Engineer: What surface does this nanobody cover on its target, the DinB family protein from Brevibacillus agri?

Analyst: It lies across helices bearing histidines and a hydrophobic patch, and reaches the neighbouring loops and strands. Every structure and binding outcome here comes from computation rather than measurement.

Engineer: The target sequence is MLGHLCDSAINNLARFVRAQTEQPYALIPYQQDEWVKAQAYQARPAFEIVQLWSSLNRSVVAVMAAMPPAACEHACILADGTTVSLRWLMEDYVAHMGHHLGQLSGSLARARRLTSIPFGDALRAQK

The starting nanobody is QVQLQESGGGLVQPGGSLRLSCAASGTFSDYDNMGWYRQAPGKERELVASIFSYSRTTYAESVEGRFTISRDNVKNTLYLQMNSLKPEDTAMYYCRDANRDSWGQGTQVTVSS

Predicted structure:
């Protein structure tokens, strides 16, 4: 369950970093089931997976918060050839995380801080 | 390799509604870029609607507000709800998994009085 969210964080962290300097950025897709299989999450301690998820998403937040405003407008090309902004991709990641965490009750809903960090506010809050 | 099969096409009067379905032989990933395309006779195939991730959608201007793309990851099925159909929506409609560049065989939609 949490393992594929780690893979989402790994892949999207790479996208958010690379799209800042690669323009236009052609999004590299990944196969969720193949990643979960290769990571062998079911054979790993649950605490280790929680720590990984937390650390990866802290890095995602740091990258988003530090991103120069101009980089948020960089063009990203989806697999179907449509063009979106890096802002759009980051908003999609936050919504995706919120969807999964909203389905989990209790302490995992506290990761709402990751989904409630306003992308636009981070850009406007440049002091 | 995934196999895609469309269904739900047919003949409908202007103003009517249809729901297209696209069944996949494999499991959808959260970040699969799925879409619906259409091709009218003598025209190029065009993107109608796409969905990225579970909820981020894009529509051709000609169908925005009338068509809704959605997906069901439990059933591994992509949907296109088509409302307020017009004669210019008449086309063969295709499902595509852009990540795998896989296409269905198509389902015909005909809007005629």
């Amino acid at each position: 369950m949490l393992g594929h969210l780690c893979d989402s964080a790994i892949n999207n962290l790479a996208r958010f970093v690379r799209a800042q300097t690669e323009q236009p950025y052609a999004l590299i897709p990944y196969q969720q089931d193949e990643w979960v299989k290769a990571q062998a999450y079911q054979a790993r301690p649950a605490f280790e997976i929680v720590q990984l998820w937390s650390s990866l998403n802290r890095s995602v937040v740091a990258v988003m918060a530090a991103m120069p405003p101009a980089a948020c407008e960089h063009a990203c090309i989806l697999a179907d050839g449509t063009t979106v902004s890096l802002r759009w991709l980051m908003e999609d990641y936050v919504a995706h995380m919120g969807h999964h965490l909203g389905q989990l009750s209790g302490s995992l809903a506290r990761a709402r801080r990751l989904t409630s960090i306003p992308f636009g506010d981070a850009l406007r809050a440049q002091k | 390799q995934v196999q895609l099969q469309e269904s739900g096409g047919g003949l409908v009067q202007p103003g009517g509604s249809l729901r297209l379905s696209c069944a996949a032989s494999g499991t959808f990933s959260d970040y699969d870029n799925m879409g619906w395309y259409r091709q009218a006779p003598g025209k190029e195939r065009e993107l109608v609607a796409s969905i990225f991730s579970y909820s981020r959608t894009t529509y051709a201007e000609s169908v925005e507000g009338r068509f809704t793309i959605s997906r069901d990851n439990v059933k591994n099925t992509l949907y296109l709800q088509m409302n307020s159909l017009k004669p210019e929506d008449t086309a063969m409609y295709y499902c595509r998994d852009a990540n795998r560049d896989s296409w269905g065989q198509g389902t015909q939609v005909t809007v005629s009085s």

Numbering runs sequentially along each chain, with no antibody scheme, and each round alters the template, our best design so far. Would D32I in the binder's CDR1 be predicted to bind better or worse?

Analyst: Far worse, with no reliable placement on the target. The binder's D32 has no steady target contact, so the interface doesn't explain this. It may help shape the loop.

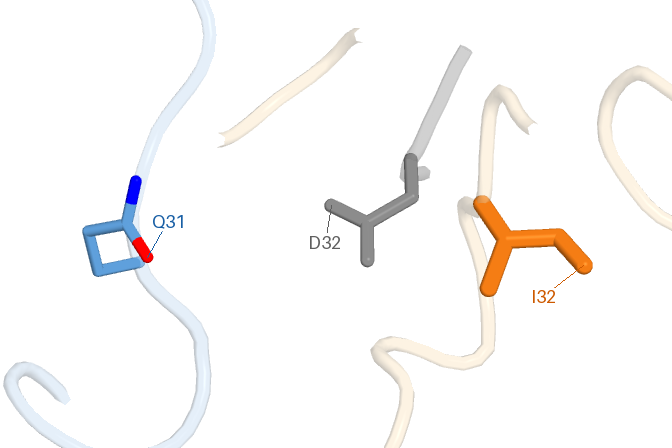
D32I near target Q31, with the old side chain gray, the new one orange and target residues blue. These views use one predicted model apiece and draw its polar contacts as dashes; the text counts only contacts that most of the models share.

Engineer: What is the expected outcome of S29E+F52L, in CDR1 and CDR2?

Analyst: Probably unchanged binding, so the template stays. Binder S29 hydrogen-bonds to the backbone of target Q32, whereas glutamate rests against target P29. Binder F52 nestles among target L27, L78, W88, L89 and D92, and leucine keeps only L78 and W88. The pose shifts, and binder D30 loses target H4 but gains a salt bridge to R15, so gains may offset losses.

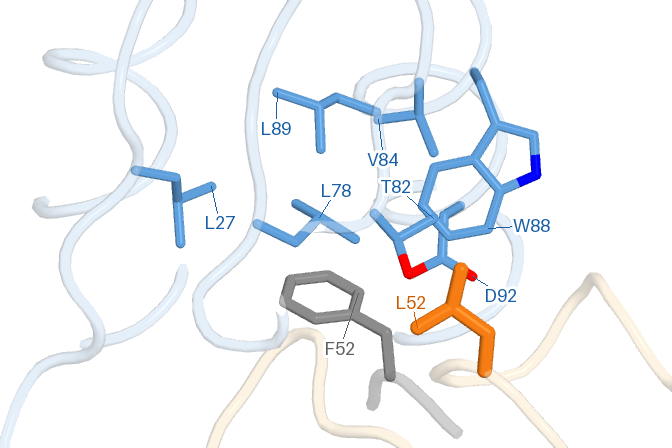
F52L among target L27, L78, W88, L89 and D92.

Engineer: Is predicted binding lower or higher after N99Y in CDR3?

Analyst: Lower. Binder N99 leans on P29 in a target loop, and with tyrosine the complex has no dependable model. The ring may be too bulky there.

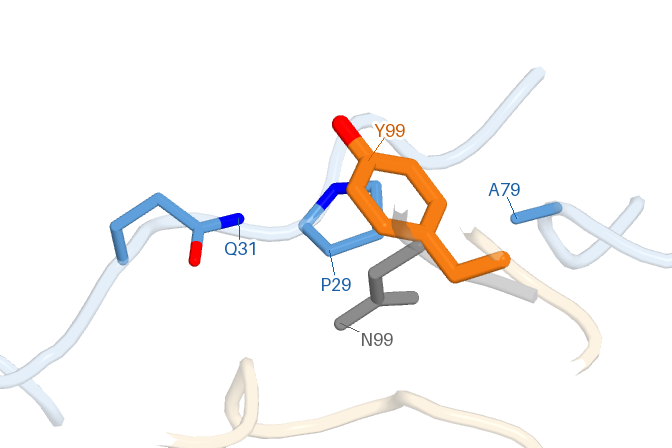
N99Y beside target P29, Q31 and A79.

Engineer: If we make D30S+N99P, do we lose predicted affinity?

Analyst: Yes, it falls. Binder D30 hydrogen-bonds to target H4, H96 and H100, while serine only grazes target Q32. The proline keeps target P29 and adds A79, but binder Y31 loses its bond to target N12. Losing the histidine bonds is a plausible cause, though the changes aren't separated.

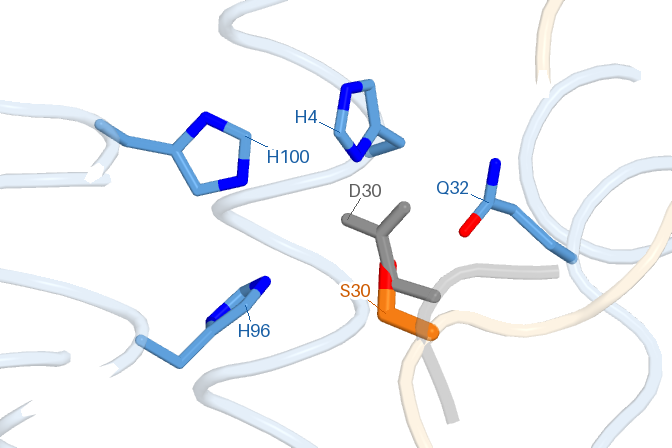
D30S near target H4, Q32, H96 and H100.

Engineer: Would D30F+Y54L be expected to bind better or worse?

Analyst: Neither; about the same, so it isn't kept. Phenylalanine replaces the aspartate's hydrogen bonds with packing against target H96 and H100. In CDR2, Y54 touches target H96 and H99, and leucine retains H96. Binder Y31 loses bonds to target S8 and H96, while binder S53 and R56 gain bonds to target D92 and the T83 backbone. Histidines can accept either polar or aromatic partners, which may explain the even trade.

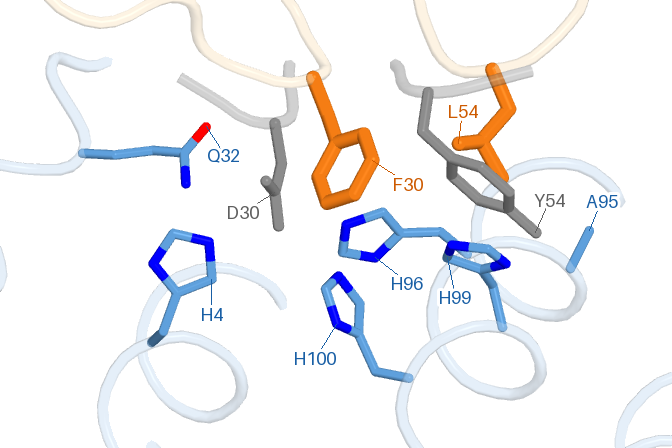
D30F+Y54L near target H4, Q32, H96, H99 and H100.

Engineer: What outcome is expected from S29G+D30W?

Analyst: Probably improved binding, and this becomes the template. Glycine gives up the serine's bond to target Q32. Tryptophan drops the histidine bonds but lies against target H96, keeping a backbone bond to Q32. Binder S53 gains a bond to target D92 and binder Y31 presses against N12, though binder Y54 leaves target H99. Aromatic packing or a more flexible loop could be responsible.

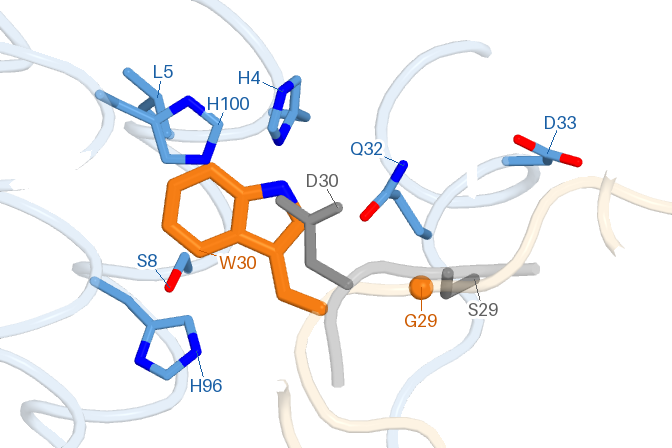
S29G+D30W near target H4, Q32, D33, H96 and H100.

Engineer: Does G29E+S55T leave predicted binding lower or higher?

Analyst: Higher, so both changes carry forward. Glycine hardly reaches target Q32, while glutamate settles against it, despite the like charge of target D33 nearby. In CDR2, serine and threonine alike only brush target W88 and D92. Binder W30 also gains contact with D92. The glutamate is the more visible difference, but neither change is isolated.

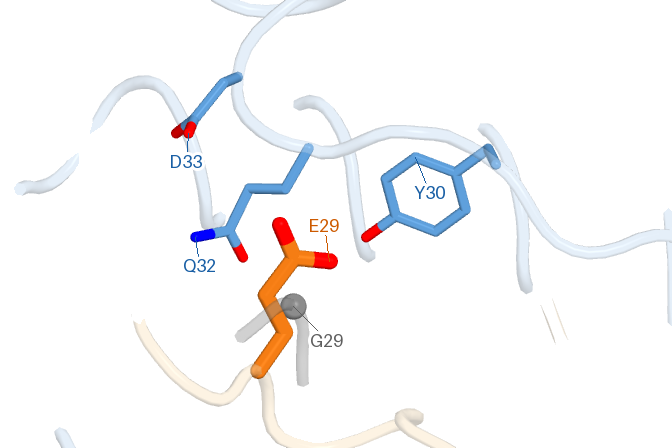
G29E beside target Y30, Q32 and D33.

Engineer: Does S50L+A98S cost us predicted affinity?

Analyst: Yes, it falls steeply, and the binding pose becomes uncertain. S50 in CDR2 hydrogen-bonds to target D80, and A98 in CDR3 fits against target A79 and D80. Leucine cannot make that bond and may crowd the loop, but the serine could contribute too.

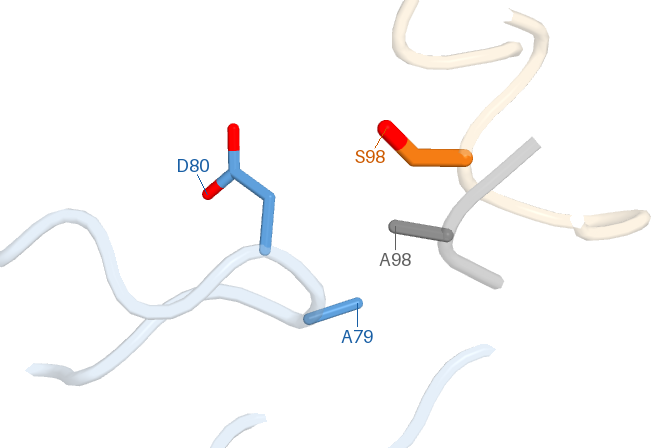
A98S beside target A79 and D80.

Engineer: Would Y54S be modelled as binding better or worse than the template?

Analyst: Far worse, with no trustworthy pose. Binder Y54 has no steady target contact in this template, so contacts don't account for it. Since leucine was tolerated alongside D30F, side-chain bulk may matter here.

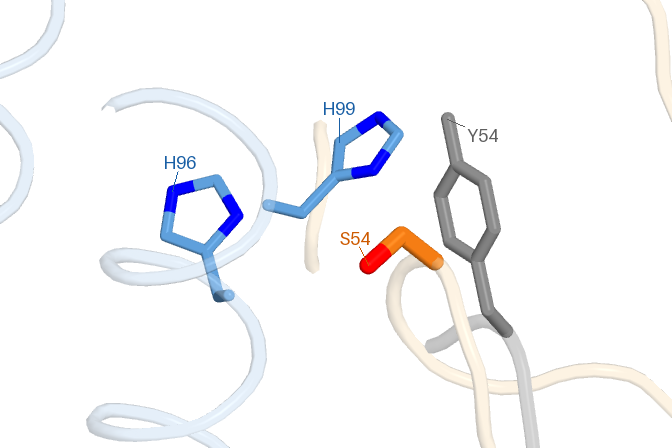
Y54S near target H96 and H99.

Engineer: What should we expect from F52L+Y54S?

Analyst: Probably greatly diminished binding, again without a settled pose. Binder F52 sits against target L78, W88 and L89, and leucine offers less surface. But Y54S alone already does this much damage, so we learn little about F52L.

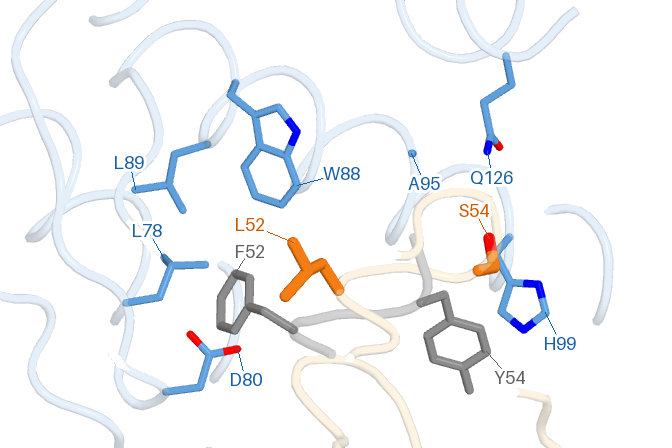
F52L+Y54S near target L78, W88, L89 and H99.

Engineer: Is computed binding lower or higher with W30D+Y54S?

Analyst: Much lower. Binder W30 now bonds to target D92 and spreads over A95, H96 and H99. Aspartate exchanges that for bonds to target H4, H96 and H100, and binder E29 gains bonds to the target backbone. Binder R56, however, loses target T83 and V84, and position 54 still has no steady partner. Given its solo result, Y54S is the likely liability.

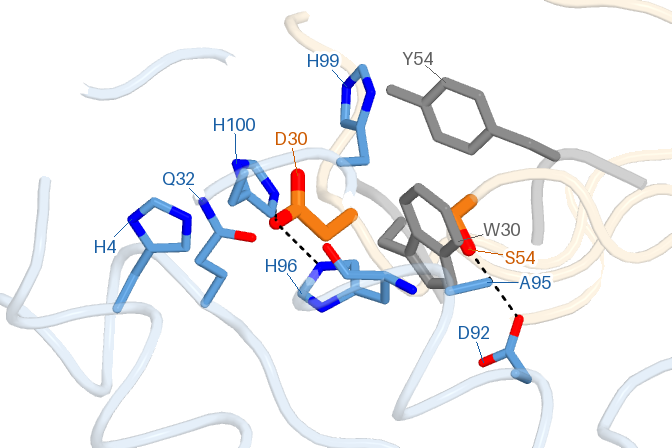
W30D+Y54S near target H4, Q32, D92, H96, H99 and H100.

Engineer: If we make S53Y+T58N in CDR2, is predicted affinity lost?

Analyst: Yes, a great deal, and no convincing complex emerges. Binder S53 hydrogen-bonds to target D92, and binder T58 rests on target T82. Tyrosine may not fit where the small hydroxyl side chain does, while asparagine lacks threonine's methyl group. Either could be at fault.

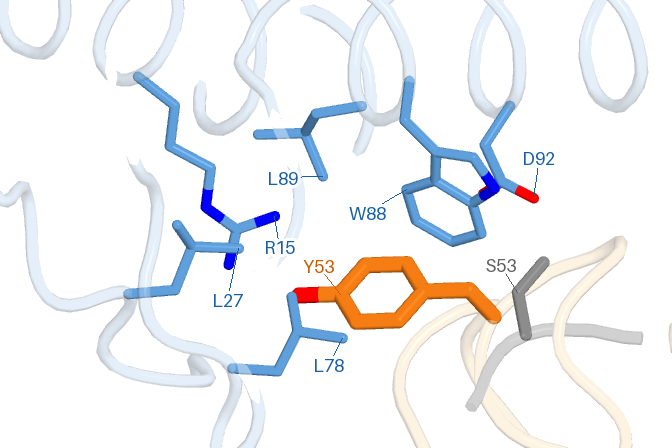
S53Y near target R15, L27, W88, L89 and D92.

Engineer: Would W30D alone be predicted to bind better or worse?

Analyst: Better, and it becomes the template. The tryptophan's contacts along the target helix give way to hydrogen bonds with target H4 and H100, plus contact with Q32 and H96. Binder E29 now meets target Q31 and bonds to the backbone of target Q32 and D33. Tryptophan arrived in an improvement with glycine next door, so the preference at 30 may depend on its neighbour. This also singles out Y54S as the problem in W30D+Y54S.

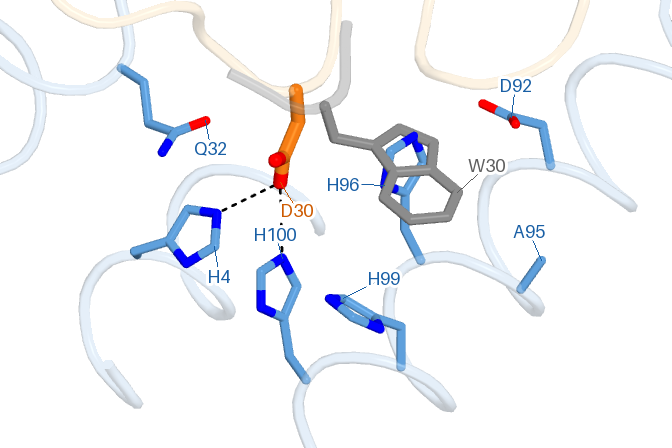
W30D near target H4, Q32, D92, H96 and H100.

Engineer: What is the expected result of D30S+N33K?

Analyst: Probably much weaker binding, with the placement left unresolved. Serine removes the carboxylate that binder D30 offers the histidines. N33 in the binder's CDR1 hydrogen-bonds to target D80 and the backbone of A79 and D80. Lysine complements D80 in charge but may be too long to reproduce those bonds. The two effects can't be separated.

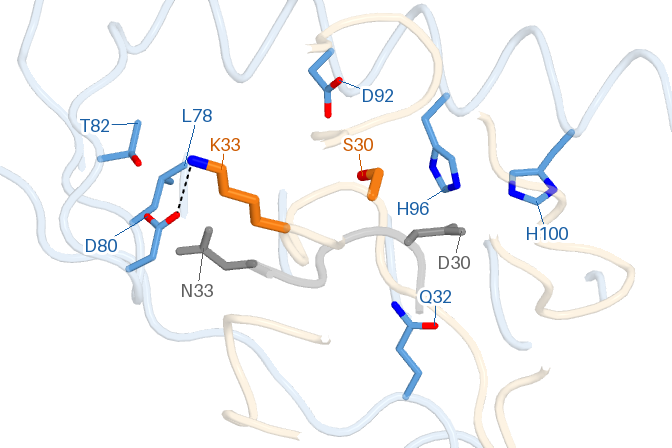
D30S+N33K near target Q32, D80, H96 and H100.

Engineer: Is predicted binding lower or higher after N33Y?

Analyst: Far lower, with no credible pose. This isolates binder N33, whose compact amide both donates and accepts hydrogen bonds. A large ring probably cannot fit the target's A79 and D80 loop in the same way.

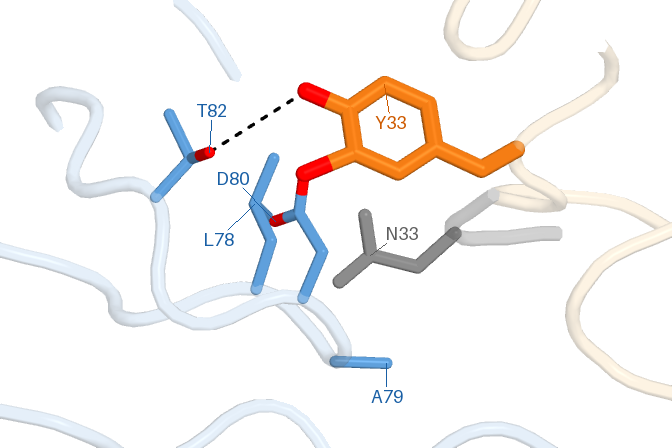
N33Y beside target L78, A79, D80 and T82.

Engineer: With F52D, do we give up predicted affinity?

Analyst: Yes, it drops sharply. The binder adopts a different pose, in which the aspartate has no steady target contact. Phenylalanine covers target L78, W88 and L89, and burying a charge against those hydrophobic side chains would probably be costly.

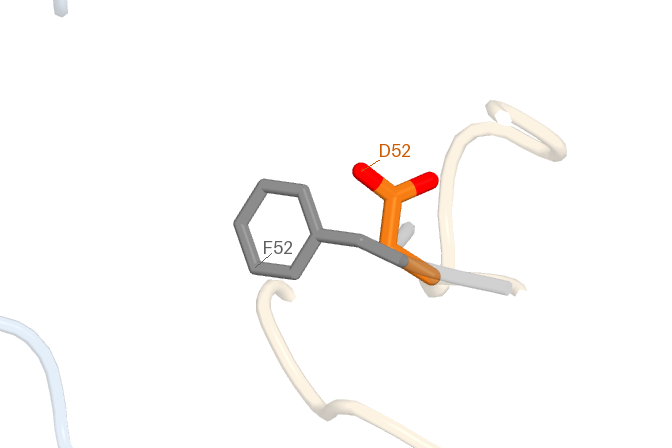
F52D, with the old binder laid onto the new pose and no target residue close enough to draw.

Engineer: Would S50I+F52T be expected to bind better or worse?

Analyst: Far worse, and the pose is not reliably defined. Isoleucine removes binder S50's bond to target D80, and threonine covers much less hydrophobic surface than binder F52. Both losses are plausible causes.

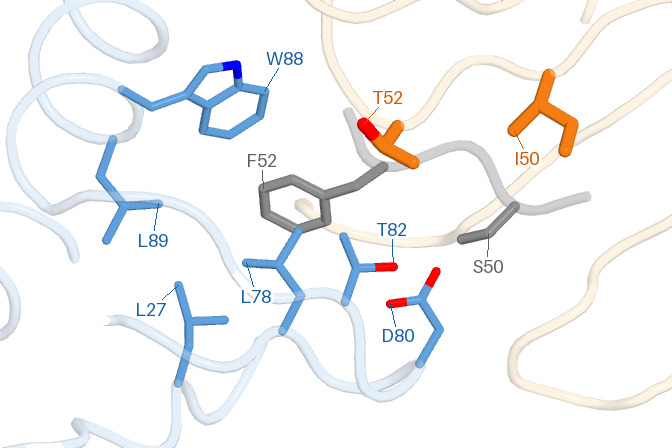
S50I+F52T near target L27, L78, D80, W88 and L89.

Engineer: Which design is best overall?

Analyst: The template left by W30D, which amounts to the start plus S29E+S55T. It is predicted to bind far better than the start, with a confidently modelled interface.

Its sequence is QVQLQESGGGLVQPGGSLRLSCAASGTFEDYDNMGWYRQAPGKERELVASIFSYTRTTYAESVEGRFTISRDNVKNTLYLQMNSLKPEDTAMYYCRDANRDSWGQGTQVTVSS

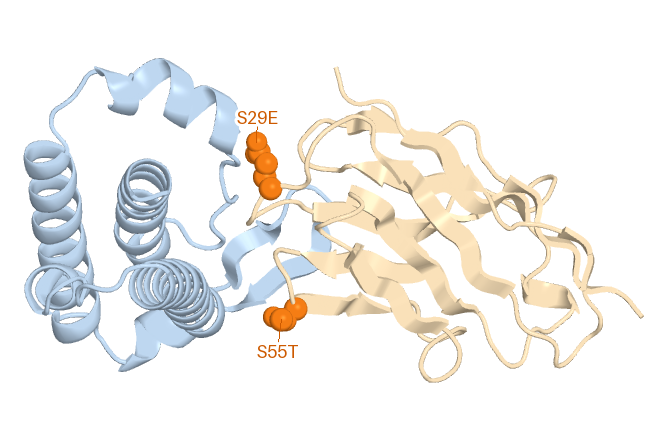
The whole final complex, with the target pale blue, the binder pale orange and side chains that differ from the start as orange spheres.

Engineer: What does this target want from a binder?

Analyst: The predictions favor an aspartate at binder position 30 facing target H4, H96 and H100, with E29 along the target's Q31 to D33 stretch and Y31 reaching target N12 and H96. Aromatics at 30 are accommodated in some combinations. T55 accompanies E29, though its own contribution is unknown.

The target's A79 and D80 loop appears to suit compact partners: binder N33 and S50 for hydrogen bonds, and A98 for a close fit. Target L78, W88 and L89 call for a large hydrophobic side chain, as binder F52 supplies. Binder S53 bonds to target D92 and H96, while binder Y54 lies against H96 and H99.

On their own, isoleucine at binder position 32, tyrosine at 33 or 99, aspartate at 52 and serine at 54 are all predicted to hurt. Serine at 30 and bulky residues at 50 or 53 also look unfavorable, though they appear only in pairs. The predictions also favor keeping binder D32 and Y54 even when a model shows them making no steady contact.